Q: The target is a phage tail protein, with this sequence: MTPDFLKTKVVDIEGQSVTITQLSGLDRLNYMDYCAEIPDPDRPIEPAEDASQEEKERYLLDLKKYSNAWFRINFMAQARLVAYAYRGDVDDLDERHQQIMSMMTPPQVETLYFEIADFSGLSTPKEPDATESTSDTTITTETATTEETTTQEPTDPKV

The starting design is an 85-residue minibinder: NLKAKQEITLFKILIAKAEFKVKLAVLGNKDETLKKEASELFKAFDKIAKKLSKDEHSEEEVKELEKEVDEIVKSAEEFVKKAAQ

This is the structural model for those sequences.
């Protein structure tokens, strides 16, 4: 019915073939709105230097919670982008988002996030301009046009 | 020693947060000046992450790292505001 301007390609994730679709301009805008609406977690308040040992130990626990909150935000945001491109058999975006978070590991989501962004023309300056030893991006020509894709594991895996 | 570990842990988190925010702000941005600025920020993130990954830090190193982290985080926040217009 509608024209199919958005290209698809197959990405290999740990031996599984995943088909992704380019994000539309509207998908990009909606994704950016979604991310902007994620509230920042509360930063723990550092105890005074003369605080008790118990207060200092509680601060370390609060730092761990703060770290976990940022890990969750990053995972949710990356999985949301993936949900736009990974259609599977679920049409509802929110349901697909939850499914992806439940069935994929954080590294798998991160890999797809960067593949999708690159495939969608959402350039990211994560590409190393330093002397990285290799660019290990092999062409994935299984279902796409025979255009080369260059994907690297730069500083994206953090935390 | 515990205090230094706490501070280094916090610095790592602040850098990770800043990097996340910059990545989102530059995503799909076509302004070549902003993309160049983001690239310089990512280099700074990598440099500071390397310093933070050292096993032990003296009290003086922690103080210097605090200043560096604060400066980088401030630059990242200014970038995010600029990119959002």

How does it sit on the target?

A: Mostly through its first helix. Binder Leu2, Gln6 and Leu10 lie around target Leu60 and Leu63, binder Ile13, Lys17 and Phe20 gather around target Trp70, and binder Leu27 meets target Tyr31 and Leu122. From the second helix, Phe42 reaches target Pro125. Every structure and outcome here is computed, and none has been confirmed by experiment.

Q: Call the best design so far the parent. Is a candidate with arginine in place of Lys3 an improvement on it?

A: No, it's predicted to be a large step backward. Lys3, early in the first helix, forms a salt bridge with target Glu49. Arginine keeps the charge, yet the candidate has no reliable placement, so contacts can't explain the loss.

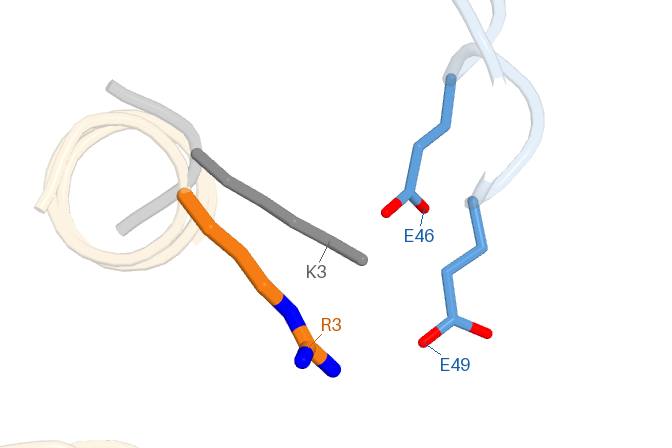
Arginine (orange) in place of Lys3 (gray), with target Glu46 and Glu49 (blue). Only one of the repeated predictions is pictured each time, with dashes for its possible hydrogen bonds; the description keeps to bonds found in a majority of the models.

Q: Would serine in place of Gly28, with tryptophan in place of Phe42, disrupt binding?

A: No, predicted binding looks undisturbed, and the parent stays. In the binder's loop, Gly28's backbone hydrogen bond to target Arg28 gives way to glancing contact. Position 42 trades target Pro125 for Phe114 and Lys158. The binder shifts, gaining some contacts but losing its Lys21 salt bridge to target Asp40, so the effects may cancel.

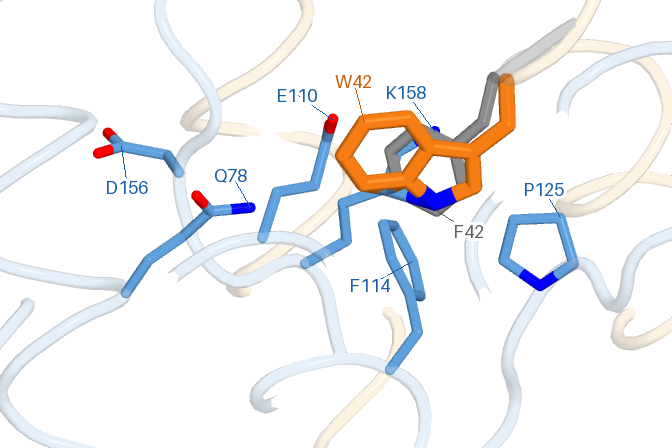
Tryptophan in place of Phe42, the old binder overlaid on the new pose, with target Phe114, Pro125 and Lys158.

Q: Hypothetically, would glutamate in place of Phe42 make binding worse or better?

A: Worse, by prediction. The ring that rests on target Pro125 is gone, and no dependable pose emerges. A negative charge may be a poor substitute against that nonpolar surface.

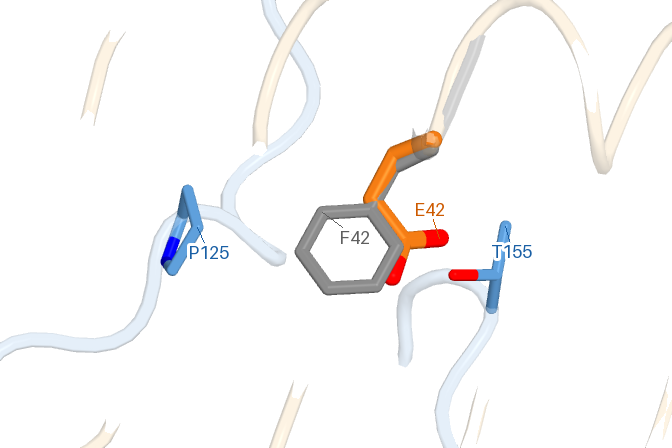
Glutamate in place of Phe42, overlaid on the parent's pose, with target Pro125 and Thr155.

Q: Does glutamine in place of Phe20 improve on the parent?

A: No, predicted binding falls sharply. Phe20 nestles among target Trp70, Ile73, Asn74 and Ala77. The candidate can't be placed with confidence, but a polar amide plausibly covers this largely hydrophobic patch poorly.

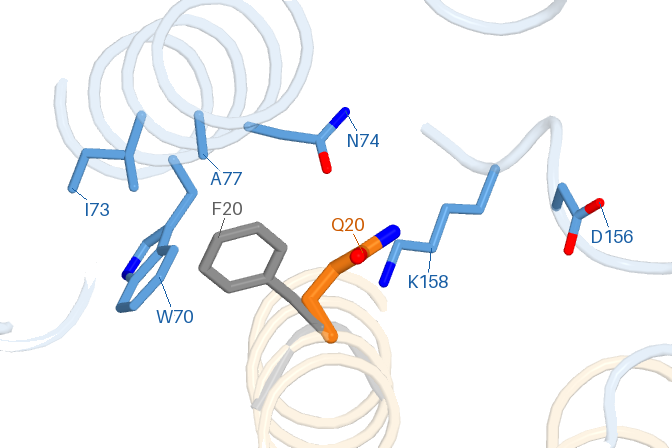
Glutamine in place of Phe20, overlaid on the parent's pose, with target Trp70, Ile73, Asn74 and Ala77.

Q: Would glutamate in place of Lys17, plus serine in place of Phe20, disrupt binding?

A: Yes, severe disruption is predicted, and the pose is uncertain. Lys17 pairs with target Asp40 and leans on target Trp70. Glutamate could repel that aspartate, while serine removes the neighboring aromatic ring. The two effects can't be separated.

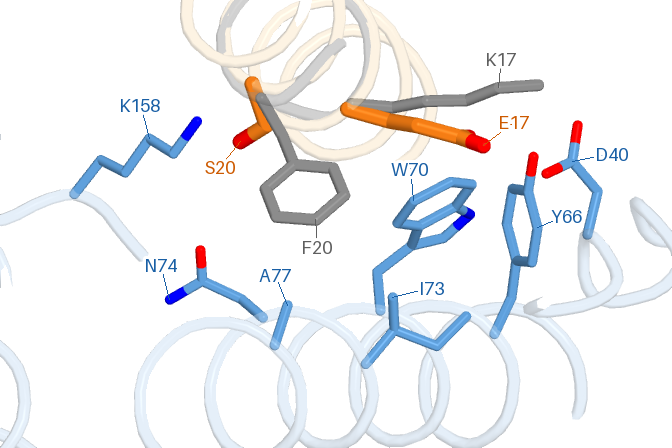
Glutamate and serine in place of Lys17 and Phe20, overlaid on the parent's pose, with target Asp40 and Trp70.

Q: Is glutamate in place of Lys5 an improvement?

A: Yes, a large predicted improvement, and this becomes the parent. Lys5, in the first helix, has no lasting contact, whereas glutamate settles against target Leu60 as the binder shifts. Target Lys64 is nearby, so a negative charge probably suits this spot better than a positive one.

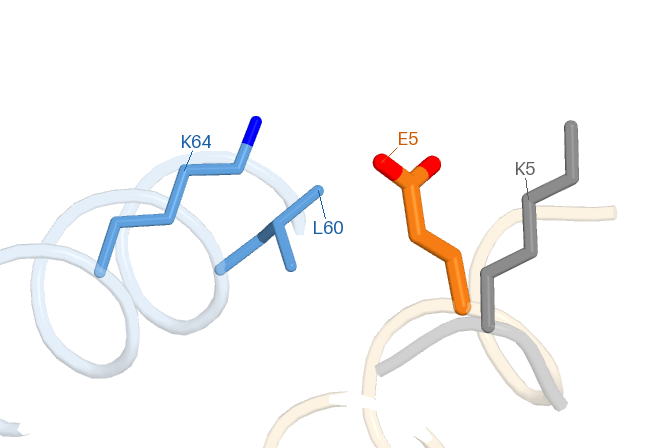
Glutamate in place of Lys5, with target Leu60 and Lys64.

Q: Would arginine in place of Phe42, with lysine in place of Asp46, make binding worse or better?

A: Better, as modelled, and both second-helix swaps carry forward. Phe42 now lies against target Pro125 and Lys126, and arginine keeps the proline contact, probably through its long hydrocarbon stem. Position 46 goes from no steady contact to grazing target Thr143. The binder shifts, bringing its Val26, Asn29 and Lys35 onto target Ser123. Neither swap can take sole credit.

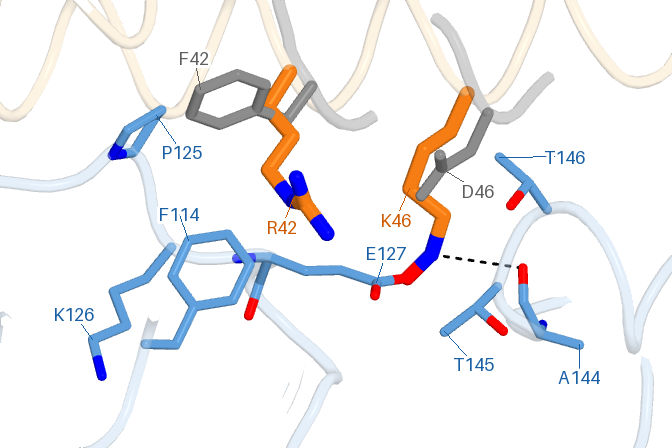
Arginine and lysine in place of Phe42 and Asp46, with target Phe114, Pro125, Lys126 and Glu127.

Q: Would asparagine in place of Leu27 disrupt binding?

A: Yes, predicted binding suffers badly. Leu27, ending the first helix, fits against target Tyr31 and Leu122 and shares a backbone hydrogen bond with target Ser123. Asparagine keeps the Leu122 contact and hydrogen bonds to target Arg28 and Tyr113, but the pose moves and binder Val26 loses packing. The new polar bonds apparently can't replace the hydrophobic fit.

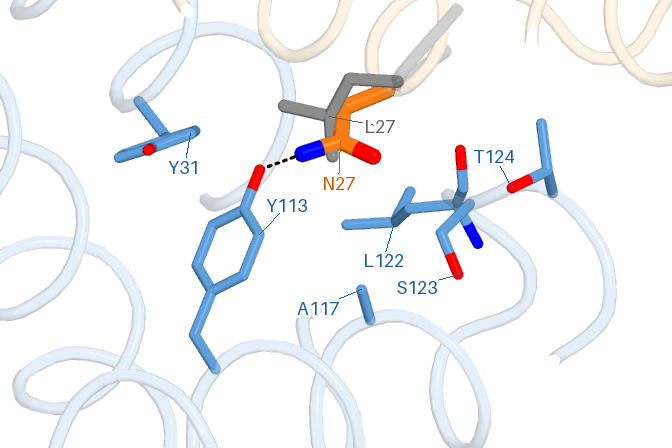
Asparagine in place of Leu27, with target Tyr31, Tyr113, Leu122 and Ser123.

Q: Would valine in place of Phe20 make binding worse or better?

A: Far worse, in the prediction. Valine still touches target Trp70 and Asn74 but misses Ile73 and Ala77, and the shifted binder loses contacts elsewhere. Being hydrophobic seems insufficient without the ring's reach.

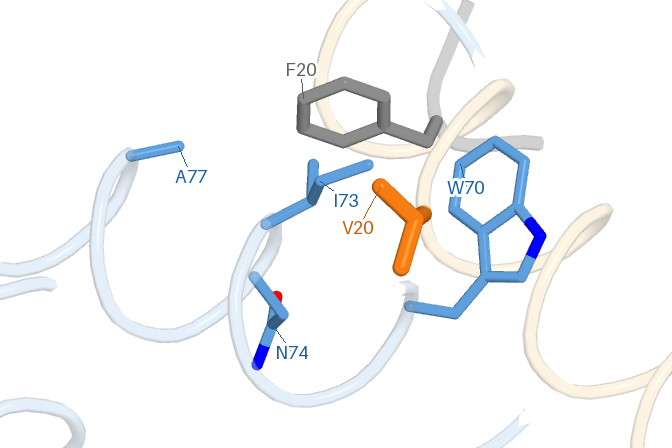
Valine in place of Phe20, with target Trp70, Ile73, Asn74 and Ala77.

Q: Is glutamine in place of Lys50 an improvement?

A: No, it's predicted to be on par, so the parent stays. The pose moves, but neither side chain at this second-helix position holds a target contact.

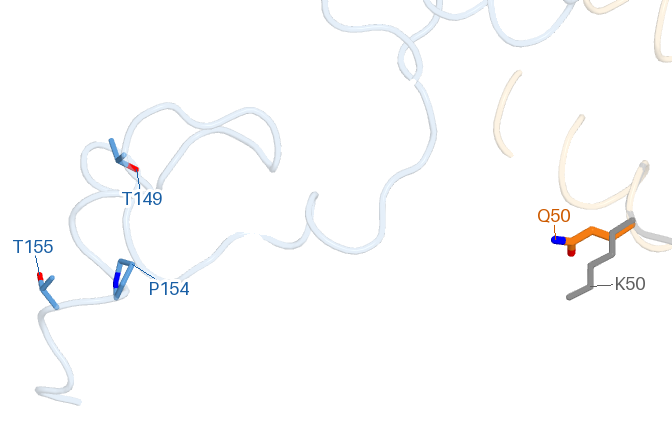
Glutamine in place of Lys50, with target Thr149, Pro154 and Thr155.

Q: Would leucine in place of Ser39 disrupt binding?

A: Yes, binding is expected to weaken. Ser39, in the second helix, hydrogen bonds to the backbone of target Lys126. Leucine has no hydroxyl and only brushes target Pro125 and Glu127 in an altered pose. A small polar residue seems to suit this loop better.

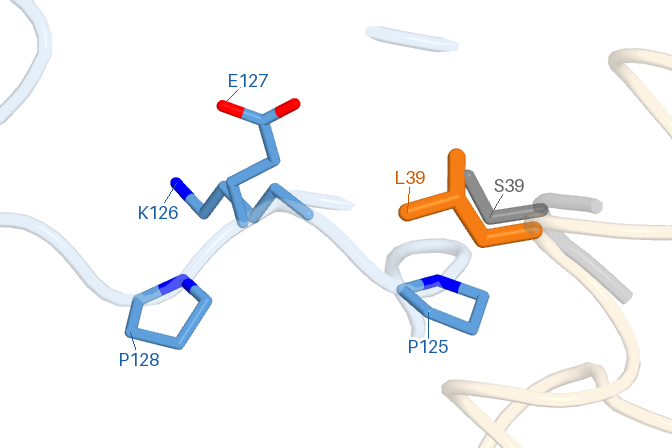
Leucine in place of Ser39, with target Pro125, Lys126 and Glu127.

Q: Hypothetically, would glycine in place of Ile13 make binding worse or better?

A: Far better, by prediction, and this candidate becomes the parent. Ile13 presses against target Leu63, Tyr66, Ser67 and Trp70, while glycine makes a backbone hydrogen bond to that serine. The binder resettles, giving up some contacts as its Thr9 reaches target Lys64 and its Ala16 meets target Trp70 and Asn74. Glycine usually destabilizes a helix, but here removing bulk may allow a closer approach.

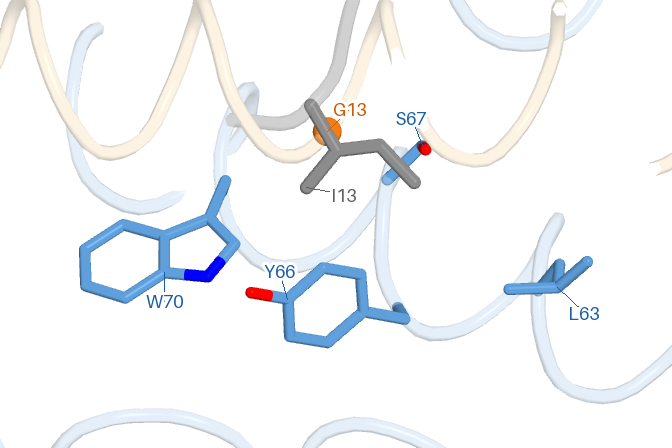
Glycine in place of Ile13, with target Leu63, Tyr66, Ser67 and Trp70.

Q: Does glutamine in place of Lys17, with phenylalanine in place of Glu19, improve on that parent?

A: No, predicted binding is level, and neither is kept. Glutamine retains lysine's contact with target Trp70 and hydrogen bonds to target Tyr66. Position 19 goes from skimming target Asn74 and Ile139 to resting on Pro125. Binder Gly13 loses its bond to target Ser67, which may help offset the gains.

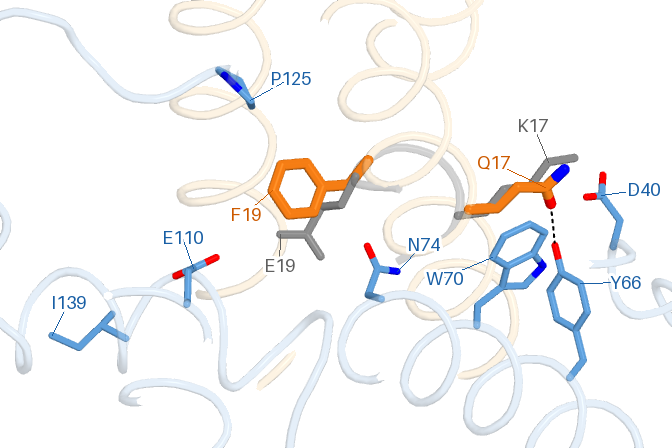
Glutamine and phenylalanine in place of Lys17 and Glu19, with target Tyr66, Trp70 and Pro125.

Q: Would alanine in place of Leu14 disrupt binding?

A: No, modelled binding holds steady, and the parent stays. Leu14, in the first helix, only grazes target Arg43 and Tyr66, so alanine probably gives up little by losing touch.

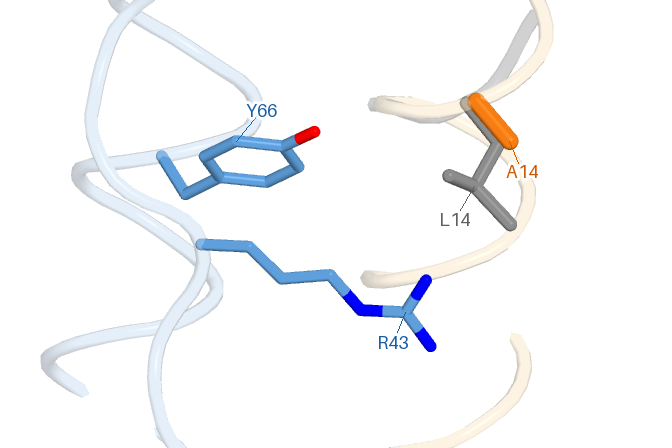
Alanine in place of Leu14, with target Arg43 and Tyr66.

Q: Would valine in place of Leu24, plus arginine in place of Lys82, make binding worse or better?

A: Neither, as computed, so the parent stands. Leu24 covers target Cys35 and Ala36, and valine keeps the cysteine contact, which appears sufficient. Position 82, in the third helix, engages the target in neither form.

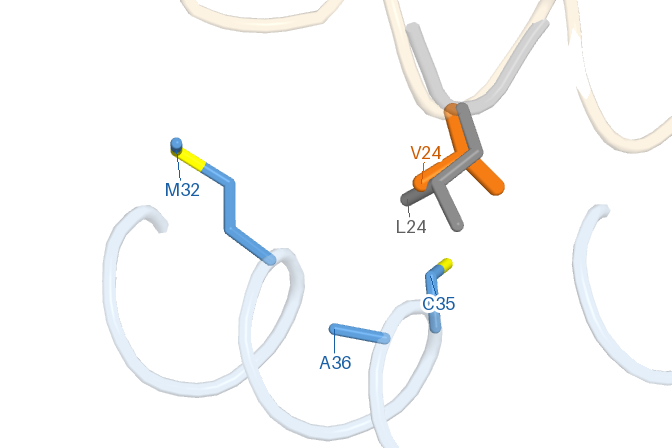
Valine in place of Leu24, with target Met32, Cys35 and Ala36.

Q: Is isoleucine in place of Lys46 an improvement?

A: No, it's predicted to be on par and isn't kept. Lys46 scarcely reaches target Ile139, and isoleucine has no steady partner. Elsewhere, binder Arg42 loses a salt bridge to target Glu110 while binder Lys12 gains contact with target Phe71. Lysine at 46 seems dispensable in this parent.

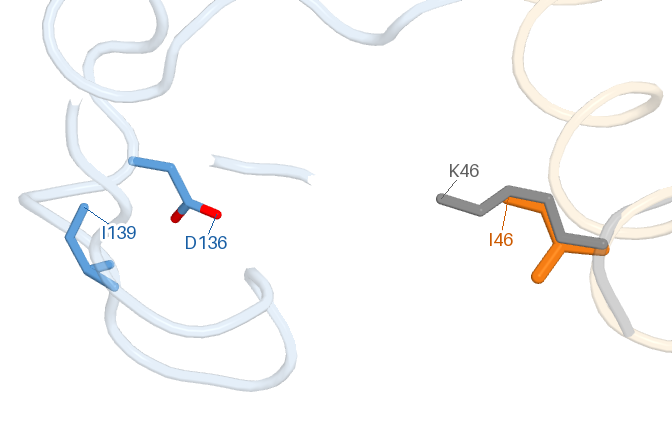
Isoleucine in place of Lys46, with target Asp136 and Ile139.

Q: Would valine in place of Phe20, with arginine in place of Val26, disrupt binding?

A: Yes, weaker binding is predicted. Phe20 now spans target Cys35, Ile38, Trp70, Ile73 and Ala77, whereas valine reaches only Trp70 and Asn74. Val26 lies along target Ser123, Thr124 and Pro125, and arginine keeps just the serine as the pose changes. The loss fits the earlier valine result at 20, though either swap could contribute.

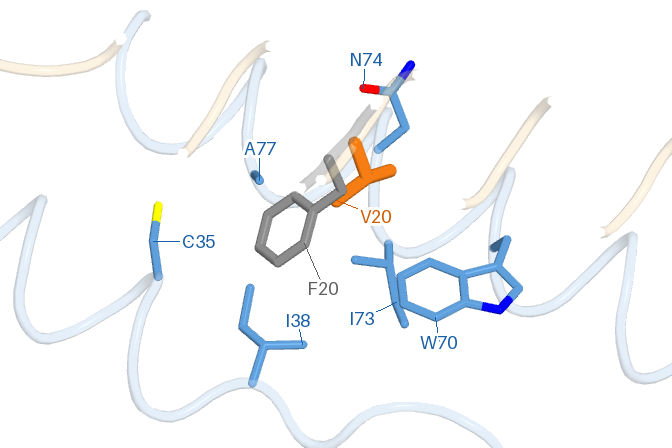
Valine in place of Phe20, with target Cys35, Ile38, Trp70, Ile73 and Ala77.

Q: Would arginine in place of both Gln6 and Leu24 make binding worse or better?

A: Neither, by prediction, and the parent stays. Arginine at 6 preserves packing against target Tyr59, Leu60 and Leu63 but drops the hydrogen bond to target Lys56's backbone. At 24 it still covers target Cys35 and Ala36 and adds a bond to the cysteine's backbone. The preserved packing may explain the tolerance.

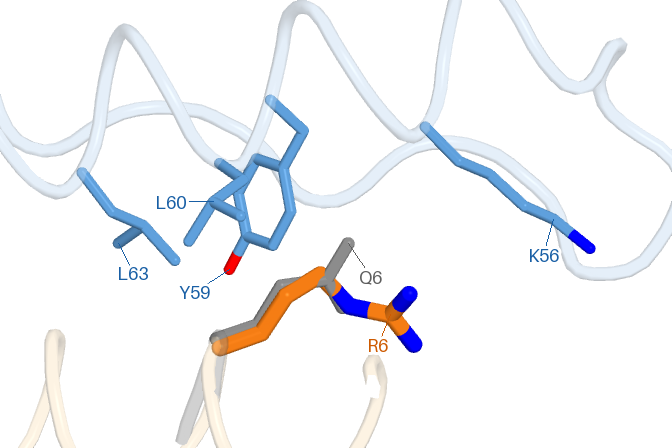
Arginine in place of Gln6, with target Lys56, Tyr59, Leu60 and Leu63.

Q: Which design comes out best overall?

A: The one with glutamate in place of Lys5, glycine in place of Ile13, arginine in place of Phe42 and lysine in place of Asp46. Its interface is confidently modelled, and it's predicted to bind far better than the start: NLKAEQEITLFKGLIAKAEFKVKLAVLGNKDETLKKEASELRKAFKKIAKKLSKDEHSEEEVKELEKEVDEIVKSAEEFVKKAAQ

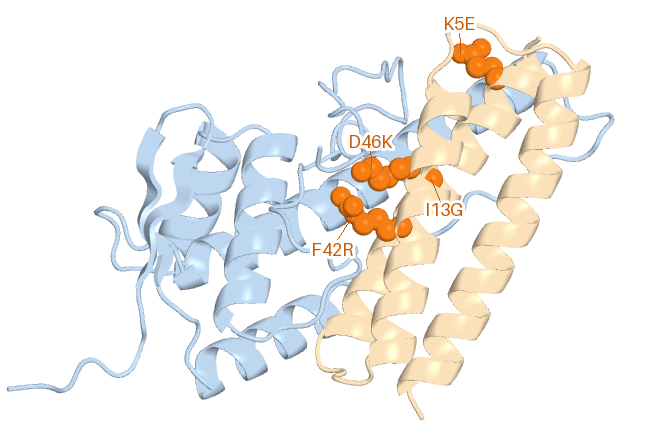
The whole final complex, target pale blue and binder pale orange, with side chains that differ from the start as orange spheres.

Q: What does this target want from a binder?

A: The predictions favor a close-lying helix with hydrophobic anchors: a large ring at binder position 20 against target Trp70, Ile73 and Ala77, and leucine at 27 against target Tyr31 and Leu122. They favor glycine at 13, facing target Ser67, and complementary charges, with binder Glu5 pairing with target Lys64 and binder Lys3 with target Glu46 in the final design.

On the second helix, they favor a small serine at 39 beside the target's Pro125 loop. Arginine at 42 rests on that proline and pairs with target Glu110, though its benefit appears only together with the swap at 46. Binder positions 6, 14, 24, 46, 50 and 82 tolerate the swaps that leave their packing or lack of it largely intact.

The predictions argue against a smaller or polar residue at 20, asparagine at 27, leucine at 39, glutamate at 42 and even the conservative arginine at 3.